Interviewer: The target is the cell division protein SepF from Synechococcus: MIFCFLPPELLILHCSKHADAFIAGAAIREQKSVLINTQAMEPKAAQRLLDFVAGAVHALSGNALRISADCFLFTPYQVLVDLMPSDELDFVHT

The starting nanobody, numbered sequentially like the target, is: EVQLVESGGGVVQPGRSLRLSCAASGFPFSFYSMHWVRQAPGKGLEWIGNINAFGNPNYNPSLKSLVTISRDDSTNTLYLQMNSLRAEDTAIYYCARSEGALSLGPIDDIDSWGKGTLVTVSS

Structure prediction before any mutation:
């Protein structure tokens, strides 16, 4: 185990306004993952923010996943995302 | 001009599997989240699931174990695999396009619909 102090590799944003999209984009450009919660946003504003971030991530060959109704994960190209099989996820959550 | 054409429907016996296809044209398919929605006779629309522009699917929890959604961006084709079909799966199955690369909800962001393909599950 090689642990020393590391900078944050994941940014969690509780977005409330469109300008928050620029924070997400900058984090992706810096090779960080971003978890975006849009619960505080009106649906059309959330769609615009999410599509803006998705466009930036797509241009950088990254990935985007919806984790829950209001929660979205964006990852840069080097981050490999595995989803647990639904049986294992059900086991873990029960 | 957005065109969505479903195929693969027909009569099938209970317990069998069926794969539906949706041929997309008139828009840059790879940039859009895509949905499958069905409507049983005399019932409202039931969202089956979607697959976003990055290839990651989400499913209606009640159907999750029975269906798989995939896409082939090289052929502009959306797929729905259905397993262990039951009489209650009899419906018109629609391919639909989301307004964006990610979908915020089951149906609210759909801006284009196919004409549907009928699946009848009957002994």

Designer: All structures and outcomes here come from computation, not measurement.

Interviewer: The binder's Leu104, in CDR3, sits against target Ala46, Gln47, Leu50 and Phe72, and its backbone hydrogen-bonds to Arg66. What does L104W do?

Designer: It is predicted to be harmful. The model cannot place the mutant reliably, perhaps because tryptophan is too bulky for the space leucine fills.

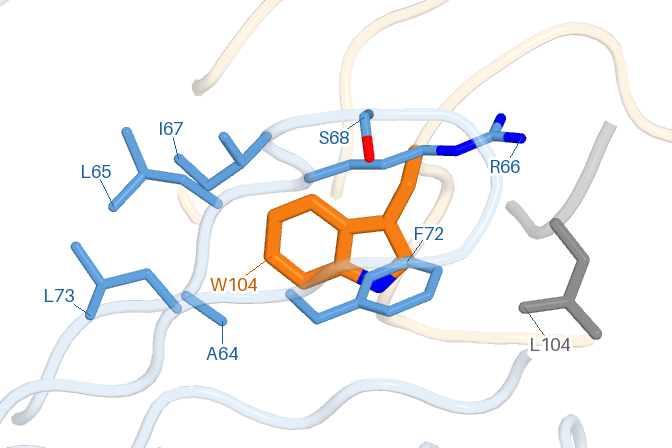
L104W overlaid on the baseline pose, with the old side chain gray, the new one orange, and target residues including Arg66 and Phe72 blue. The close-ups each come from a single predicted structure, whose polar contacts are dashed; the text follows the consensus of the predictions, so the two can differ.

Interviewer: In CDR2, Asn52 hydrogen-bonds to the backbone of target Ala64. What about N52D?

Designer: It looks harmless but no better, so Asn52 stays. Aspartate makes no lasting contact, and binder Asn56 loses its bond to target Asn63. New contacts may compensate: a backbone bond from binder Ser30 to target His58, and binder Leu104 against target Arg66.

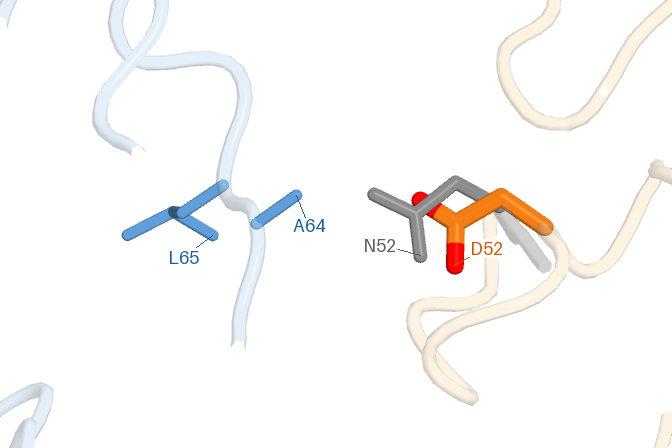
N52D beside target Ala64 and Leu65.

Interviewer: Binder Phe54 nestles among target Ala54, Val57, His58, Gly62, Asn63 and Ala64. How does F54R fare?

Designer: By the model, it is less likely to bind, and its position is uncertain. A flexible, charged side chain probably suits this largely nonpolar patch between helix and strand poorly.

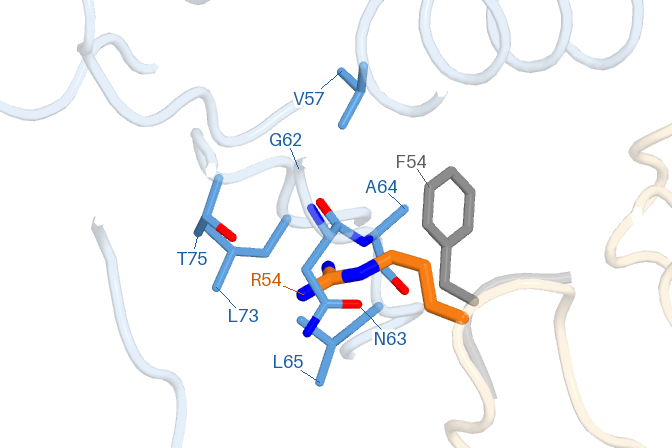
F54R overlaid on the baseline pose, near target Val57, Gly62, Asn63 and Ala64.

Interviewer: Binder Asn56 hydrogen-bonds to target Asn63 and the Ala64 backbone, and touches Leu65. What happens with N56I?

Designer: The substitution is predicted to be harmful, with no dependable pose. Isoleucine cannot form those side-chain bonds, and its branch near the backbone may fit badly against the strand.

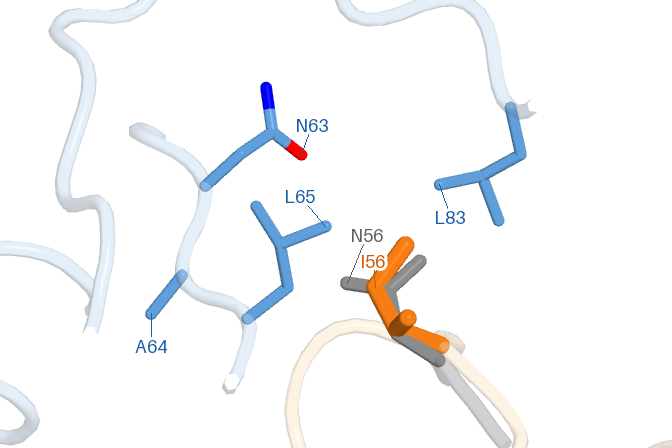
N56I with target Asn63, Ala64, Leu65 and Leu83.

Interviewer: And N56F, replacing the same hydrogen-bonding asparagine?

Designer: That comes out harmless, though without a gain, so the baseline stands. The ring lies against target Asn63, Leu65, Val81 and Leu83, and this wider packing plausibly offsets the lost bonds.

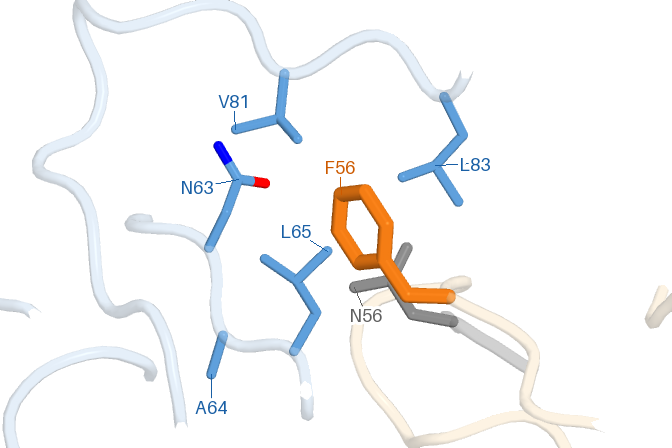
N56F with target Asn63, Leu65, Val81 and Leu83.

Interviewer: F54D+N56E replaces both the ring beside target Val57 and the amide bonded to target Asn63. What is the result?

Designer: The pair is predicted to be harmful, and no clear binding mode emerges. Burying acidic groups here is probably costly, but I cannot divide the effect between them.

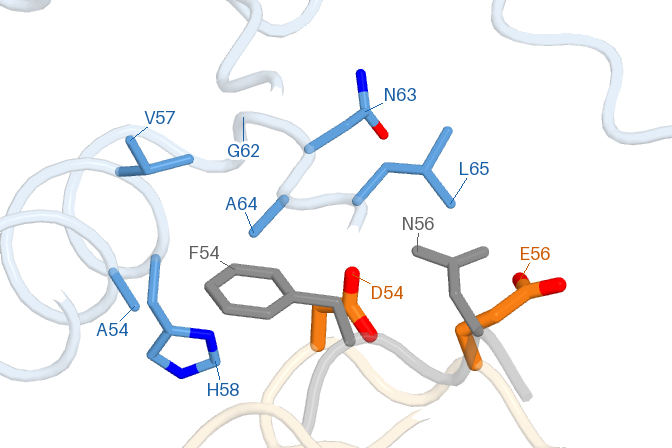
F54D+N56E with target Val57, His58, Asn63 and Leu65.

Interviewer: What about F54Y, adding a hydroxyl to the ring that touches target Val57 and Gly62?

Designer: The model rates it less likely to bind and cannot settle its placement. The site may have neither room nor a partner for the hydroxyl, so being aromatic seems insufficient.

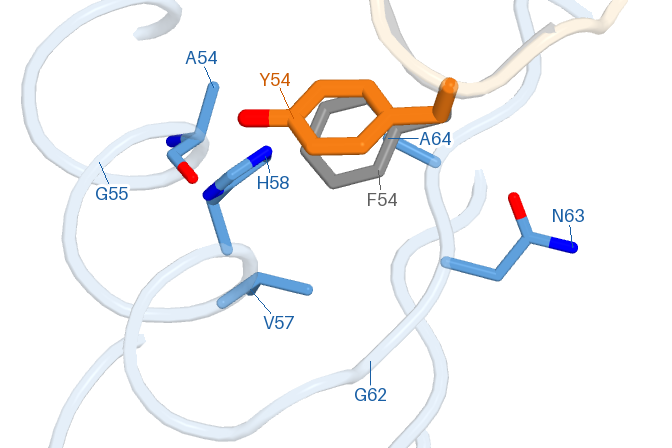
F54Y overlaid on the baseline pose, near target Ala54, Val57, His58 and Gly62.

Interviewer: N52Y+G105A changes the asparagine bonded to target Ala64 and a CDR3 glycine that grazes target Arg66. How does it do?

Designer: It is predicted to be harmful, leaving no trustworthy pose. Tyrosine could crowd the strand, or alanine could restrict the loop; this mutant does not separate the two.

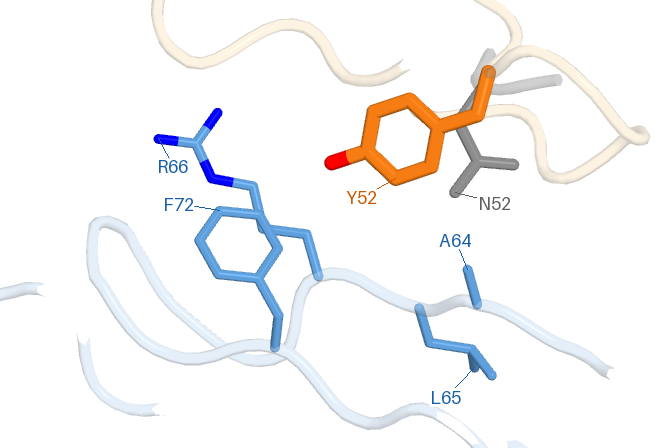
N52Y with target Ala64, Leu65, Arg66 and Phe72.

Interviewer: Asn58, in CDR2, only brushes target Arg66. What does N58D do?

Designer: It is predicted to be helpful and joins the baseline. Asp58 forms a salt bridge with that arginine. The likely benefit is a complementary charge with almost no change in size.

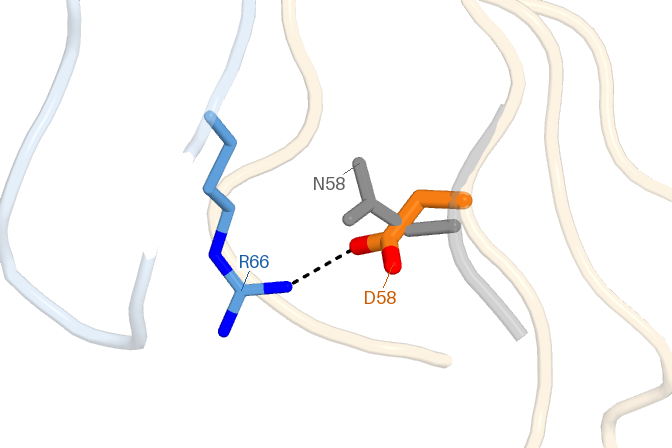
N58D beside target Arg66.

Interviewer: Leu102, in CDR3, contacts target Ala54, Ala64 and Phe74, with a backbone bond to Gln47. And L102D?

Designer: The mutant is far less likely to bind, by the model, and has no reliable pose. Aspartate would presumably give up water to enter a nonpolar site with nothing to balance its charge.

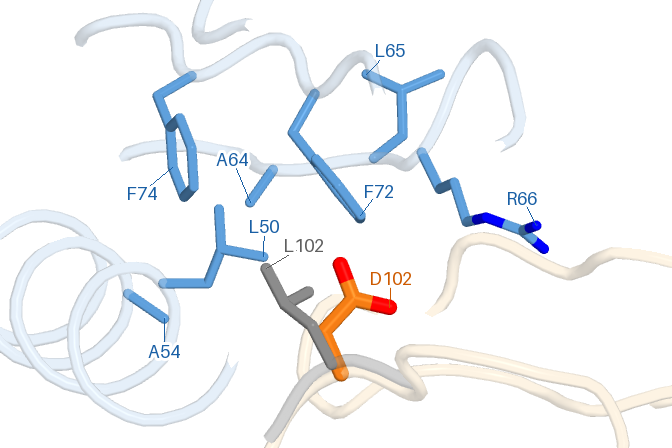
L102D overlaid on the baseline pose, near target Leu50, Ala54, Ala64 and Phe74.

Interviewer: What if D58S replaces the aspartate paired with target Arg66?

Designer: The prediction is harmful. Serine holds no stable contact, and binder Leu102 loses its backbone bond to target Gln47. This suggests the position needs charge rather than polarity alone.

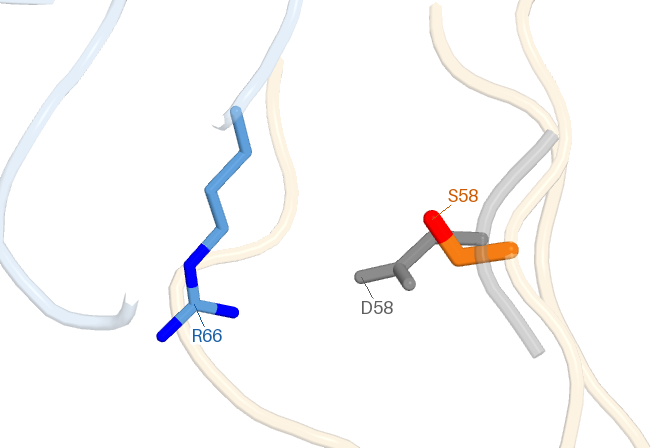
D58S beside target Arg66.

Interviewer: S30T+D58K changes that same salt-bridging aspartate and a CDR1 serine with no consistent contact. What follows?

Designer: Binding becomes less likely in the model, and the pose is unresolved. Repulsion between lysine and target Arg66 is a reasonable guess, although the threonine's part is unknown.

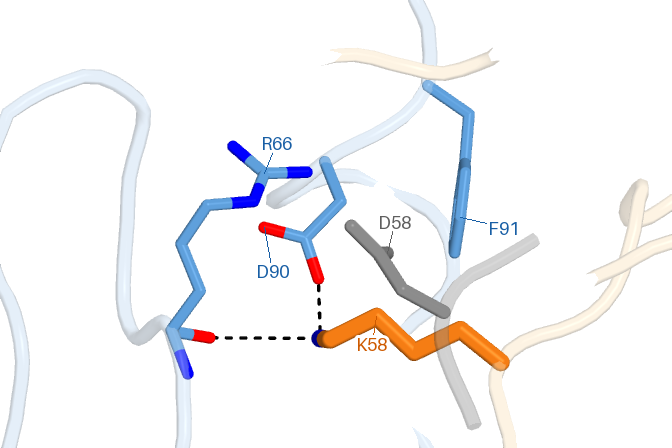
D58K with target Arg66, Asp90 and Phe91.

Interviewer: F54Y+A101Y alters the ring beside target Val57 and a CDR3 alanine whose backbone bonds to target Asp51. How does it compare?

Designer: It is predicted to be very harmful, with no convincing placement. F54Y alone is unfavorable on the earlier baseline, so I cannot assign this loss to the tyrosine at binder position 101.

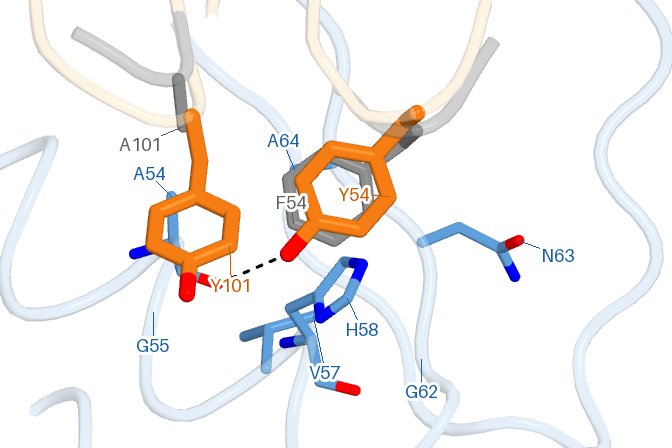
F54Y+A101Y with target Ala54, Gly55, Val57 and His58.

Interviewer: And F54A, trimming that ring between the target's helix and strand to a methyl group?

Designer: The model finds it far less likely to bind and offers no firm pose. Alanine probably leaves empty the space that phenylalanine fills.

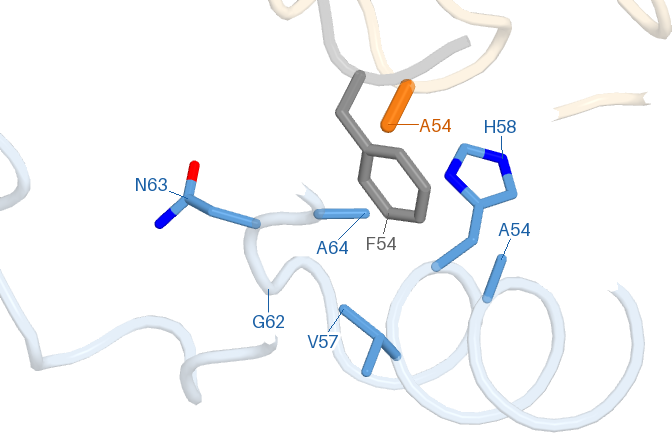
F54A with target Val57, His58, Gly62 and Ala64.

Interviewer: N52Q lengthens the amide side chain bonded to the target's Ala64 backbone. What is the outcome?

Designer: It is predicted to be very harmful, and the binder's position becomes uncertain. Since the similarly sized aspartate is tolerated in place of asparagine, length may matter more here than that particular bond.

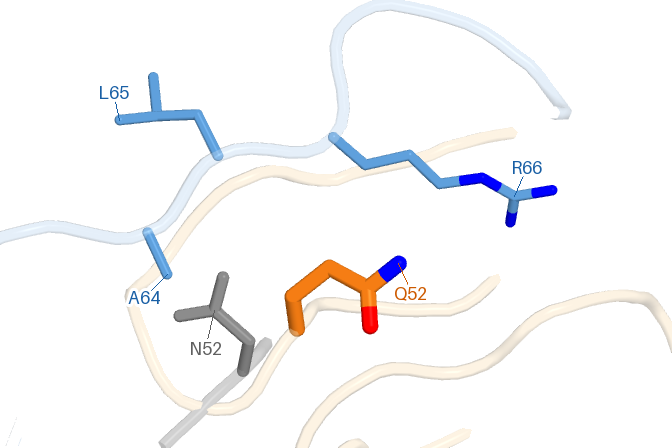
N52Q with target Ala64, Leu65 and Arg66.

Interviewer: Binder Ala101 offers just its backbone bond to target Asp51. What about A101F?

Designer: This mutant is more likely to bind, by the model, and becomes the baseline. The bond persists while the ring covers target Ala54, Gly55 and His58, and binder Leu104 gains a backbone bond to target Gln47. The helix's small alanine and glycine probably leave room for a flat ring.

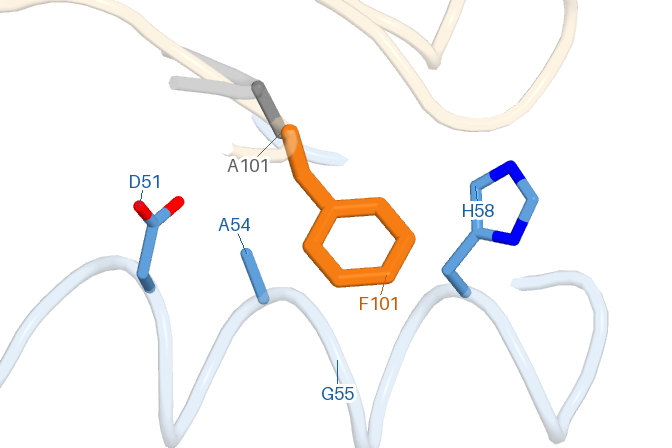
A101F with target Asp51, Ala54, Gly55 and His58.

Interviewer: Binder Leu104 now has backbone bonds to target Gln47 and Arg66, and still rests against Ala46, Gln47, Leu50 and Phe72. What does L104S do?

Designer: It is predicted to be very harmful. Serine hydrogen-bonds to target Gln47 and binder Leu102 picks up target Phe72, but the original packing is gone. Taken with tryptophan, this suggests a need for a medium-sized hydrophobic side chain.

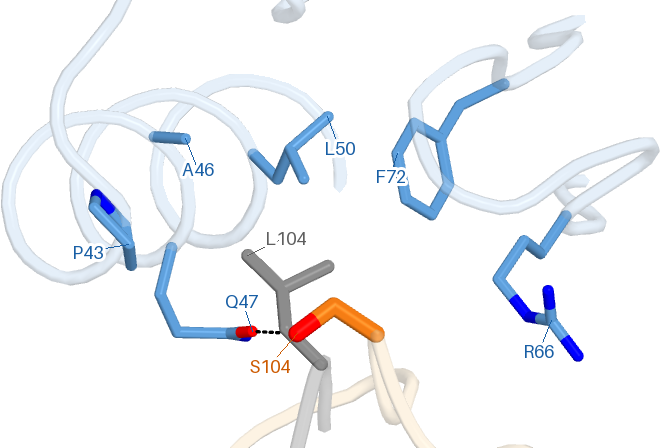
L104S with target Ala46, Gln47, Leu50 and Phe72.

Interviewer: In CDR1, Phe31 leans on target His58. How does F31N fare?

Designer: The model makes it less likely to bind. Asparagine hardly reaches the histidine, binder Phe101 and Leu102 lose their backbone bonds to target Asp51 and Gln47, and binder Leu104 leaves target Ala46. The ring may help keep CDR3 seated.

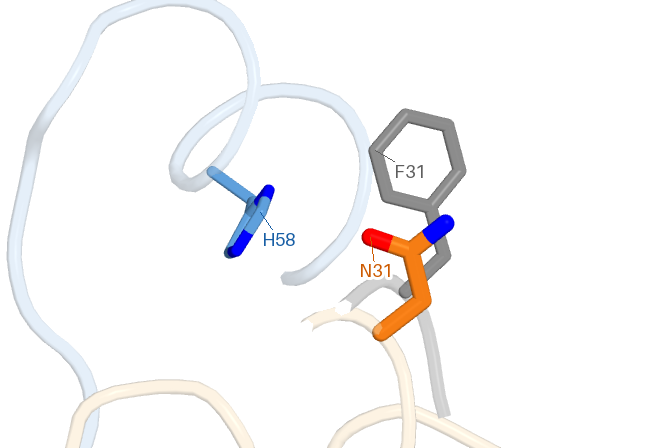
F31N beside target His58.

Interviewer: In CDR3, Gly100 skims target Asp51 and Pro106 has no persistent contact. What about G100K+P106G?

Designer: Together they are predicted to be helpful, and both are kept. Lys100 lies along target Gln47 and Asp51, Gly106 makes no lasting contact, and binder Leu104 loses touch with target Ala46. Lysine may add packing and favorable charge, or glycine may relax the loop, but neither is tested alone.

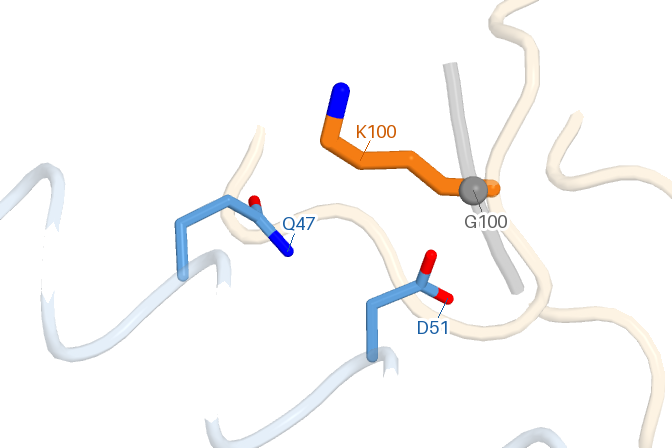
G100K with target Gln47 and Asp51.

Interviewer: Which design is best overall?

Designer: The one carrying N58D+G100K+A101F+P106G. By the model it is far more likely to bind than the start, with moderate confidence in its interface. Its sequence is: EVQLVESGGGVVQPGRSLRLSCAASGFPFSFYSMHWVRQAPGKGLEWIGNINAFGNPDYNPSLKSLVTISRDDSTNTLYLQMNSLRAEDTAIYYCARSEKFLSLGGIDDIDSWGKGTLVTVSS

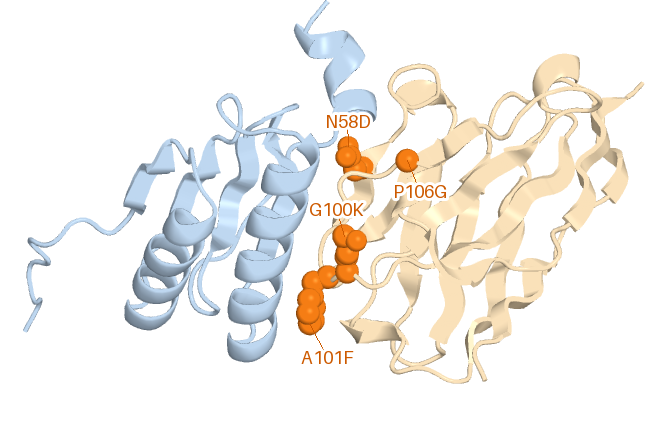
The final complex, with the target pale blue, the binder pale orange, and side chains that differ from the start as orange spheres.

Interviewer: What does this target want from a binder?

Designer: The predictions favor closely fitted hydrophobic side chains along its helix and neighboring strands. Binder Phe54 belongs beside target Val57 and Ala64, binder Leu102 against target Phe74, and binder Leu104 against target Leu50 and Phe72. Rings at binder positions 31 and 101 cover the helix around target His58.

Around that core, they favor an acid at binder position 58 for target Arg66, a short asparagine or aspartate at 52, and either asparagine's hydrogen bonds or phenylalanine's packing at 56. Binder Lys100 and Gly106 are supported only as a pair.

In the binder, they argue against charging, shrinking or hydroxylating Phe54, putting an acid at 102, and using a very large or small polar residue at 104. They also disfavor a longer side chain at 52, isoleucine at 56, and losing the ring at 31 or the negative charge at 58.